# Side-chain substitutions in a nanobody against a BrnT family toxin

Target, a bacterial BrnT family toxin: MAASFDWNPDKNRQLAEERGVTFERVVSSIERGGIVDVLEHPDQERCPGQMIYVVDIGQYLHLVPFVTTPDGTRFLKTIIPSRKAMRDYRRRP

Starting nanobody, numbered sequentially along the chain: EVQLVESGGGLVQAGGSLRLSCVASGITIKNAVMAWYRQPPGNERDWVATIDPVGTIYADSVKGRFTVSRDNAKNTLYLQMNSLEPEDTATYYCWDNRRGIWGQGTLVTVSS

The two are predicted to dock like this:
Amino acid sequence: MAASFDWNPDKNRQLAEERGVTFERVVSSIERGGIVDVLEHPDQERCPGQMIYVVDIGQYLHLVPFVTTPDGTRFLKTIIPSRKAMRDYRRRP
Amino acid sequence: EVQLVESGGGLVQAGGSLRLSCVASGITIKNAVMAWYRQPPGNERDWVATIDPVGTIYADSVKGRFTVSRDNAKNTLYLQMNSLEPEDTATYYCWDNRRGIWGQGTLVTVSS
């Protein structure tokens, strides 16, 4: 089954305006093999089931927190460029 | 020492099926982000599929024909390839993203 993605459209517009990045670009990268890692959210008690994609967008790594809805859709919450991820994931395919 | 060893490649007729294995040692694959890549003769490595704790994402060229799975008890990642085409001819590699390591590869040749 193909992965399904969804997001808040208002957040997407905000990210486009403020950071020049969109969830469509995240999905495009994921569907071309751009996932570098998947992390658990550090606070699973407050954010049960929340995971974080480490995604390559434009040769820079971003953290993309998401939850999986009961139907298997990955609901993307935001897009955060990460200098730490750039250091942590030096070796890439 | 971390090692990935692919096996199961061989010669197969177009339309056929083959299952590749990638046995991991020195790491536990259970929640790892792992991928299959392939390198056609004389070309660069192309991404095939990525498995993570949530599910699997496939390249468009293999969707519906290839399936990735893992057997945690055997610490082994699989690539089930169905409806093979001559264009699937390549050396297939598994990749562990956190350690940044490749296996040695296993050759798949699909004849018409």
């Amino acid at each position: 089954m193909a992965a399904s993605f969804d997001w808040n459209p208002d957040k997407n517009r905000q990210l486009a305006e403020e950071r020049g990045v969109t969830f469509e670009r995240v999905v495009s990268s994921i569907e071309r093999g751009g996932i570098v890692d998947v992390l658990e959210h550090p606070d699973q008690e407050r954010c049960p089931g929340q995971m974080i994609y480490v995604v390559d967008i434009g040769q820079y790594l971003h953290l993309v927190p998401f939850v999986t809805t009961p139907d298997g859709t990955r609901f993307l919450k935001t897009i955060i460029p990460s200098r730490k991820a750039m250091r942590d994931y030096r070796r890439r395919p | 020492e971390v090692q990935l060893v692919e096996s199961g490649g061989g010669l197969v007729q177009a339309g056929g099926s083959l299952r590749l294995s990638c046995v991991a040692s020195g790491i536990t694959i259970k929640n790892a982000v792992m991928a299959w890549y392939r390198q056609p003769p004389g070309n660069e490595r192309d991404w095939v599929a990525t498995i993570d704790p949530v599910g699997t994402i496939y390249a468009d060229s293999v969707k519906g024909r290839f399936t990735v799975s893992r057997d945690n008890a055997k610490n082994t990642l699989y690539l089930q390839m169905n409806s093979l085409e001559p264009e699937d001819t390549a050396t297939y590699y598994c990749w562990d993203n956190r350690r940044g390591i490749w296996g040695q590869g296993t050759l798949v040749t699909v004849s018409s």

All structures and binding outcomes below were predicted by computation, and none was measured in an assay.

## 1. D52W

The prediction for D52W was strongly affinity-reducing. In the parent (the best design so far), D52 of CDR2 lay against target V38. With tryptophan there, no reliable binding pose emerged, perhaps because the large indole ring lacked room.

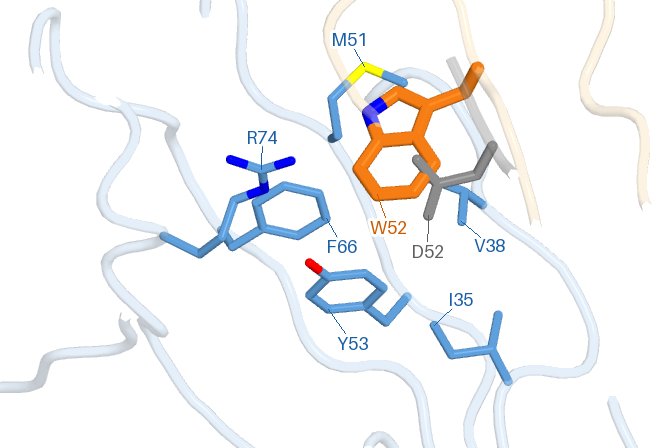
D52W is shown near target I35, V38 and Y53, with the old side chain gray, the new one orange and target residues blue. The close-ups each come from a single predicted structure, whose polar contacts are dashed; the discussion ignores those that don't recur across predictions.

## 2. P53F/I57W

The change was P53F/I57W, and the modelled hold on the target was much looser. These CDR2 positions had touched target V38 and I30, respectively, but the mutant could not be placed with confidence. Either aromatic ring, or both, may have crowded the interface.

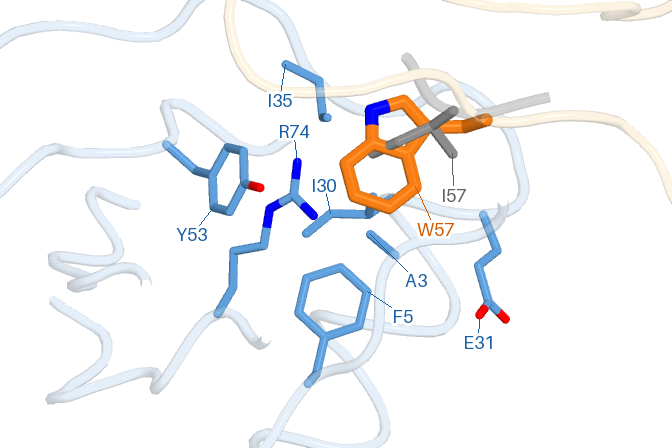
I57W is shown near target I30, E31, I35 and R74.

## 3. I57Y/I101L

Following I57Y/I101L, predicted affinity increased, and this mutant became the parent. Binder Y57 kept the contact with target I30, reached target I35 and hydrogen-bonded to target R74. Binder V33 also gained target I35, while binder R98 lost its packing against target D37.

In CDR3, I101 had only grazed target R91, and L101 had no consistent partner. Tyrosine, offering both a ring for packing and a polar hydroxyl, was the likelier contributor, although the substitutions were not tested separately.

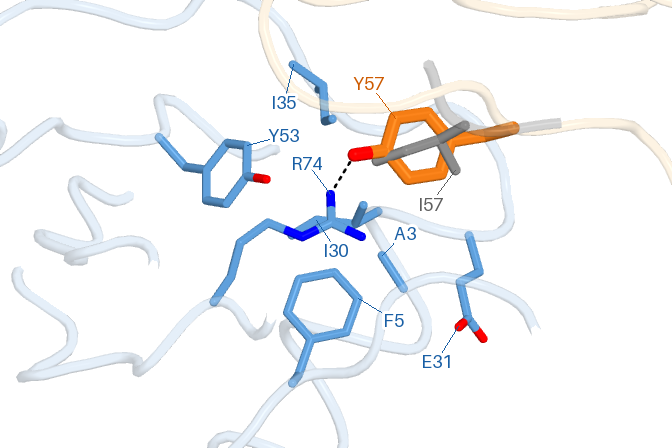
I57Y is shown near target I30, I35 and R74.

## 4. D52V

D52V was predicted to be strongly affinity-reducing. Binder D52 had rested against target I35 and V38, and valine left no dependable pose. Since a small hydrophobic residue fared as poorly as a large one, bulk alone seemed an insufficient explanation. The polarity or shape of aspartate probably mattered.

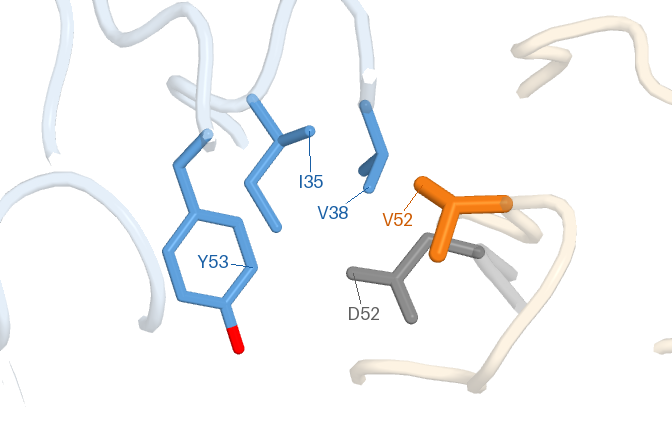
D52V is shown beside target I35, V38 and Y53.

## 5. I29L

With I29L, the computed hold was neither appreciably tighter nor looser, and the parent was retained. Neither isomer at this CDR1 position made lasting contact with the target. Binder V54 lost its contact with target F66 at no evident cost.

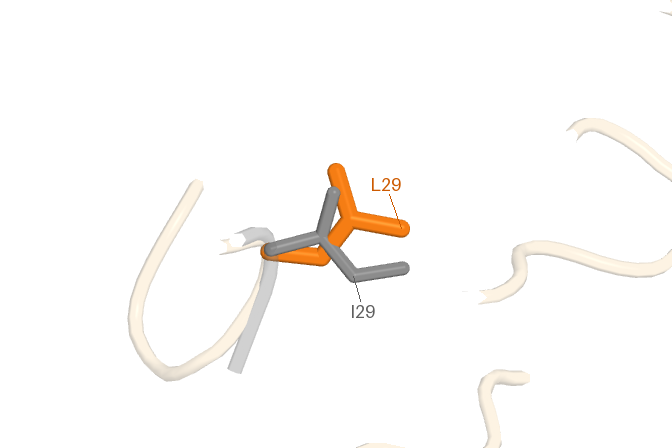
I29L is shown with no target residue close enough to draw.

## 6. Y57R

Relative to the parent, predicted affinity decreased following Y57R. The packing against target I30 and I35 and the hydrogen bond to target R74 gave way to glancing contacts with target R32 and G33. The pose shifted, and although binder V54 gained target I30 and I35, framework W47 lost target R32 and G33. A flexible cation was presumably a poor replacement for a ring between two isoleucines and an arginine.

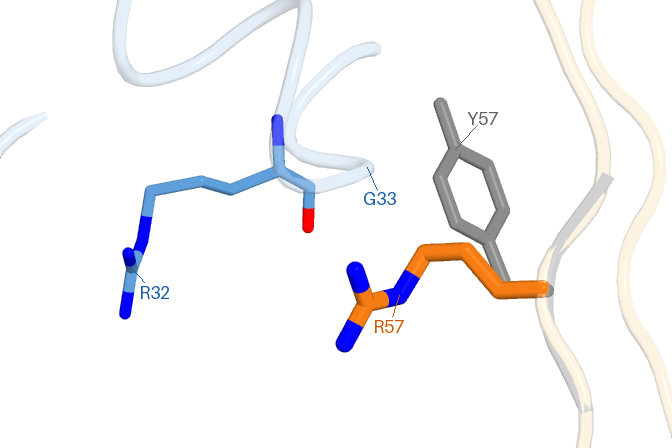
Y57R is shown near target R32 and G33, with the old binder laid onto the new pose.

## 7. A32L/N97P

The prediction for A32L/N97P was affinity-enhancing, and both substitutions were carried forward. CDR1 position 32 had no stable target contact before or after. In CDR3, P97 stayed against target V36 but gave up asparagine's hydrogen bonds to the backbone of target I35 and V36. Neighbouring R98 gained packing against target D37 and Y89, while binder V54 lost target F66.

Proline restricts backbone motion and may have held the loop in a favorable shape, though an indirect contribution from L32 remained possible.

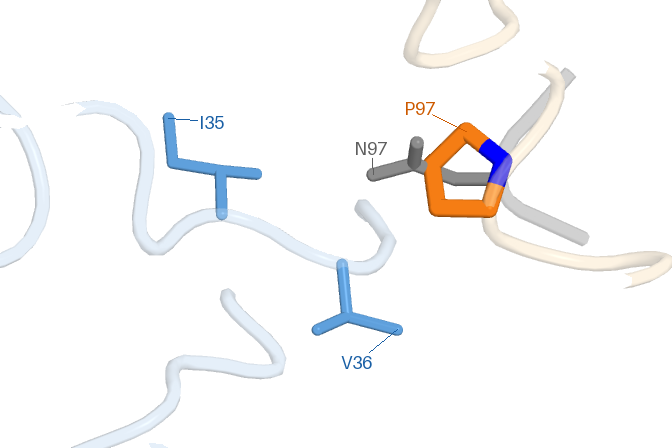
N97P is shown beside target I35 and V36.

## 8. V54F

The change was V54F, and the modelled hold was tighter, making this mutant the parent. At this CDR2 position, valine had contacted only target R74, whereas phenylalanine also reached target M51 and F66. Binder D52 gained a hydrogen bond to target Y53 as well. The ring appeared to cover a hydrophobic patch that valine was too short to use fully.

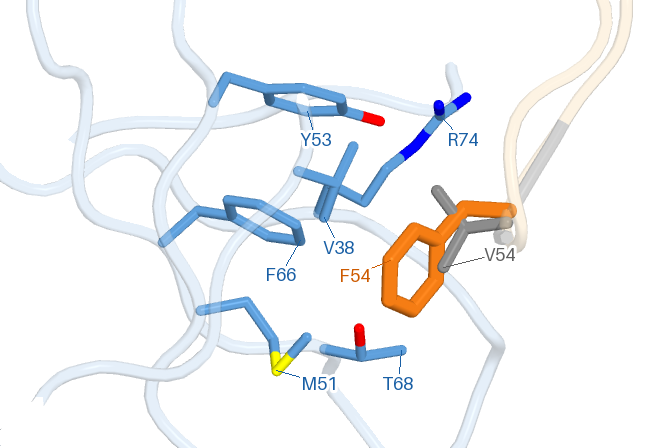
V54F is shown near target M51, Y53, F66 and R74.

## 9. T50R/R98F

Following T50R/R98F, expected affinity decreased sharply, and no credible pose was found. Binder T50 in CDR2 had only brushed target G33, but R98 in CDR3 had packed against target D37 and Y89 and formed a salt bridge with that aspartate. Losing the charge pair was a plausible cause, as was crowding from the longer side chain at position 50.

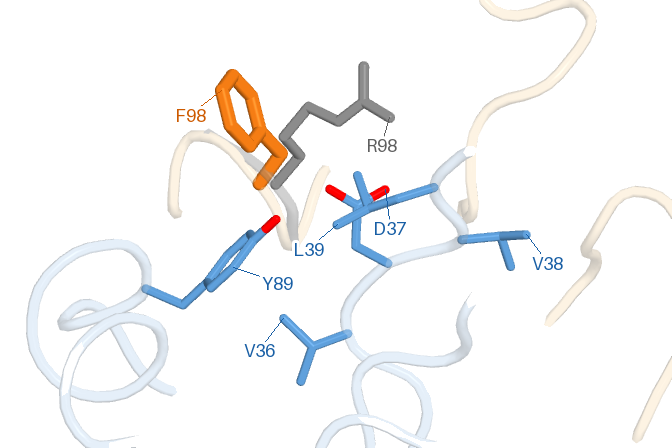
R98F is shown near target D37 and Y89, with the mutant laid onto the parent's pose.

## 10. P97V/G100P

P97V/G100P was computed to be strongly affinity-reducing. Binder V97 still met target V36, and P100 packed against target R91, which glycine had scarcely reached. The losses lay elsewhere: binder W47, P53 and W95 parted from target E31, V38 and R92, respectively. Moving proline's constraint along CDR3 may have reshaped the loop and disturbed the wider fit.

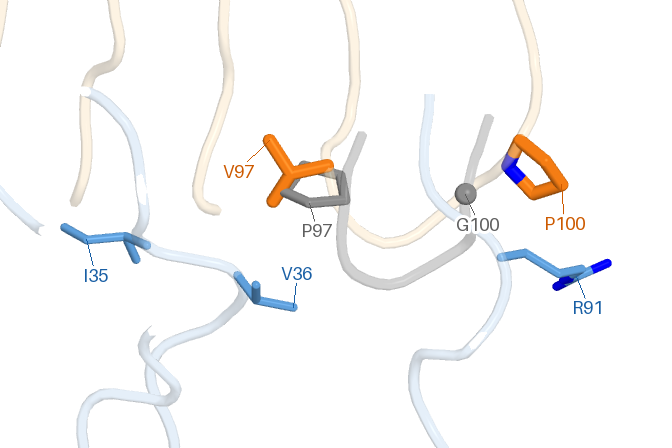
P97V/G100P is shown near target I35, V36 and R91.

## 11. F54V/P97N

With F54V/P97N, which restored two starting residues, the predicted hold was much looser. Binder position 54 lost target M51 but kept target F66 and R74. Binder N97 still touched target V36, yet R98 beside it no longer packed against target D37 and Y89. Binder L32 was still present, so it evidently could not sustain the earlier gains alone.

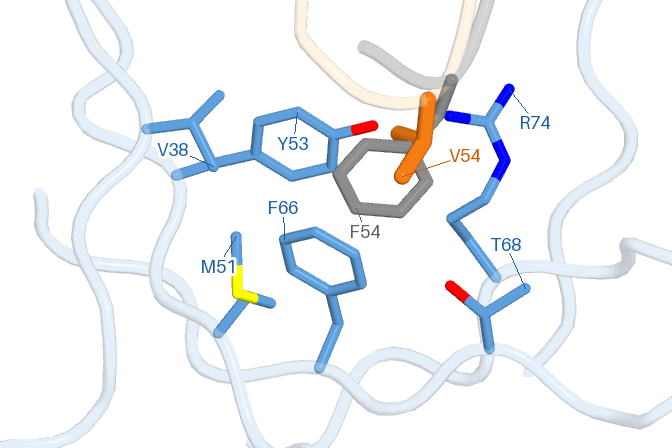
F54V is shown near target M51, F66 and R74.

## 12. D52Q/P53V

Following D52Q/P53V, predicted affinity fell far below the parent's. Binder D52 had contacted target I35 and hydrogen-bonded to target Y53, while binder P53 had lain against target V38. The mutant had no trustworthy pose. Glutamine's extra length and missing charge, or the loss of proline's rigidity, could have upset CDR2.

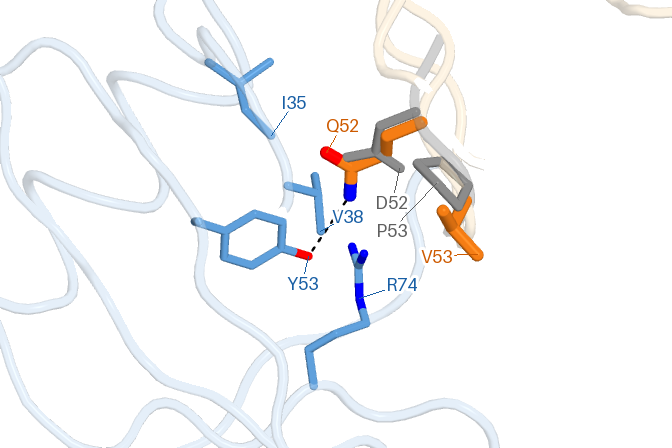
D52Q/P53V is shown near target I35, V38 and Y53.

## 13. G100W

The prediction for G100W was affinity-reducing. Tryptophan turned a marginal contact with target R91 into packing, but binder W95 lost target R92 and P93, and framework Y37 also lost target P93. One new contact apparently came at the expense of the aromatic grip on the target's C-terminal end.

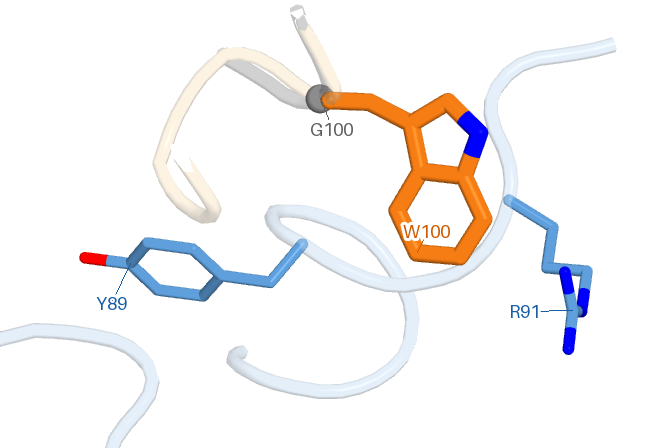
G100W is shown beside target Y89 and R91.

## 14. V33A

The change was V33A, and the modelled hold was about the same, so the parent was kept. In CDR1, valine had packed against target I35, V36 and D37, whereas alanine only skimmed target I35 and V38. Binder D52 and F54 picked up target V38 as binder P53 released it, a rearrangement that may have compensated.

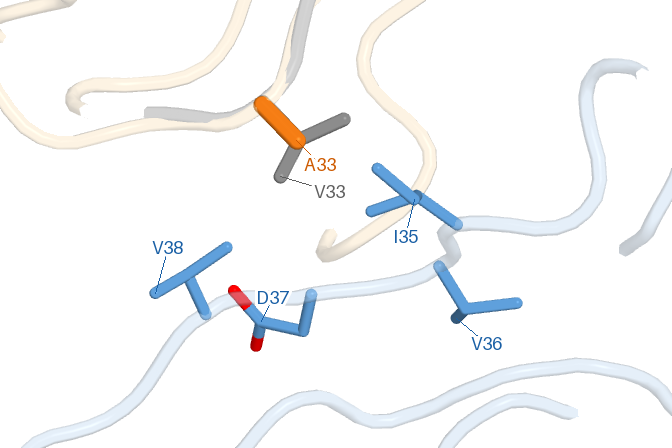
V33A is shown near target I35, V36, D37 and V38.

## 15. Y57E/R99F

Following Y57E/R99F, computed affinity decreased greatly, and the binder's placement became uncertain. Binder Y57 had packed against target I30, E31 and I35 and hydrogen-bonded to target R74, while R99 in CDR3 had hardly touched target R91. Replacing the ring with a negative charge near target E31 was the more obvious suspect, but R99F could not be excluded.

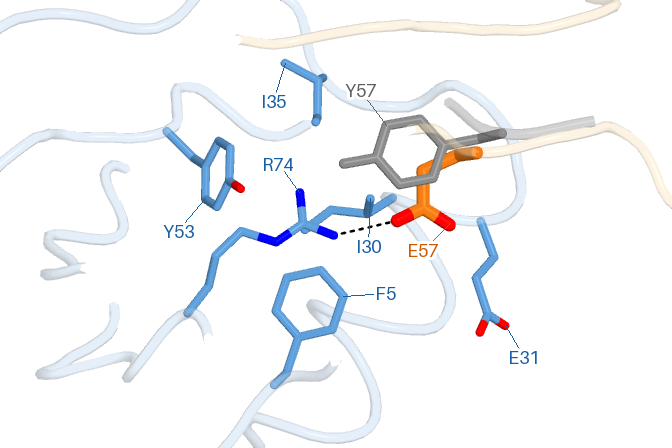
Y57E is shown near target I30, E31, I35 and R74.

## 16. V33W/F54I

V33W/F54I was predicted to be strongly affinity-reducing, and it yielded no convincing pose. Tryptophan may have been too large where binder V33 had met target I35, V36 and D37. Isoleucine may also have failed to span target M51, F66 and R74 as phenylalanine had.

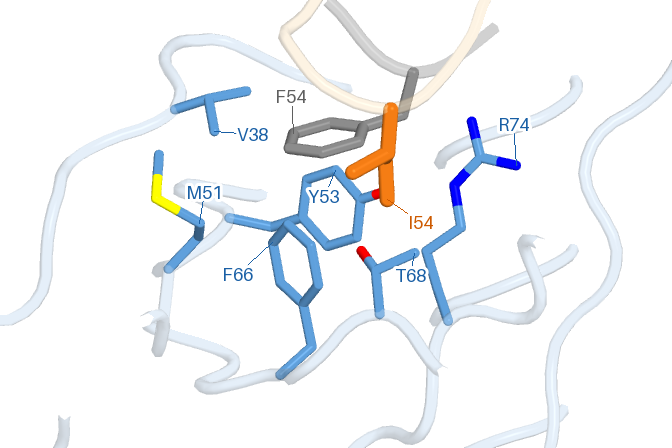
F54I is shown near target M51, F66 and R74.

## What the predictions favored

The best design was mutant 8, which carried A32L/V54F/I57Y/N97P/I101L. It had a confidently modelled interface and was predicted to bind far better than the starting nanobody.

Final sequence: EVQLVESGGGLVQAGGSLRLSCVASGITIKNLVMAWYRQPPGNERDWVATIDPFGTYYADSVKGRFTVSRDNAKNTLYLQMNSLEPEDTATYYCWDPRRGLWGQGTLVTVSS

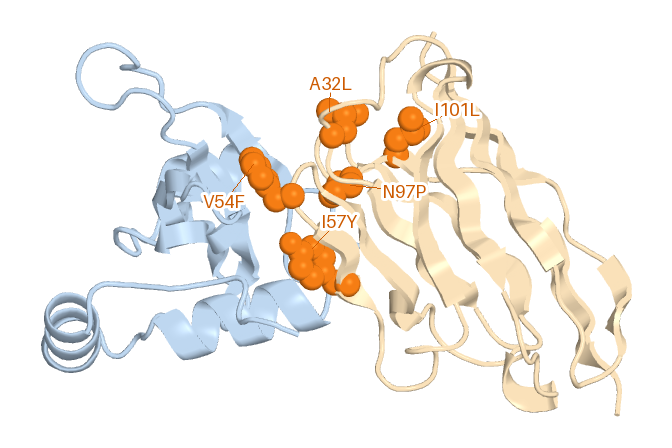
The final complex is shown with the target pale blue, the binder pale orange and the side chains that differ from the start as orange spheres.

In CDR2, the predictions favored two aromatic residues: phenylalanine at 54 against target M51, F66 and R74, and tyrosine at 57, with its ring on target I30 and I35 and a hydrogen bond to target R74. Aspartate was preferred at 52, where it bonded to target Y53. Binder P53 covered target V38 but was never substituted alone.

In CDR3, the favored arrangement placed P97 on target V36, paired R98 with target D37 and kept glycine at 100, although the evidence for 97 and 98 came from double mutants. Binder Y37, W95 and W102 gathered around target P93, and binder W47 covered target E31 to G33, but none of these aromatics was varied. Binder positions 29 and 33 tolerated leucine and alanine, respectively.

The predictions argued against hydrophobic replacements for binder D52, charged residues at 57, smaller branched residues at 54, and bulk or rigidity at 100. They favored added side-chain size where it reached new target surface while leaving the rest of the interface largely intact.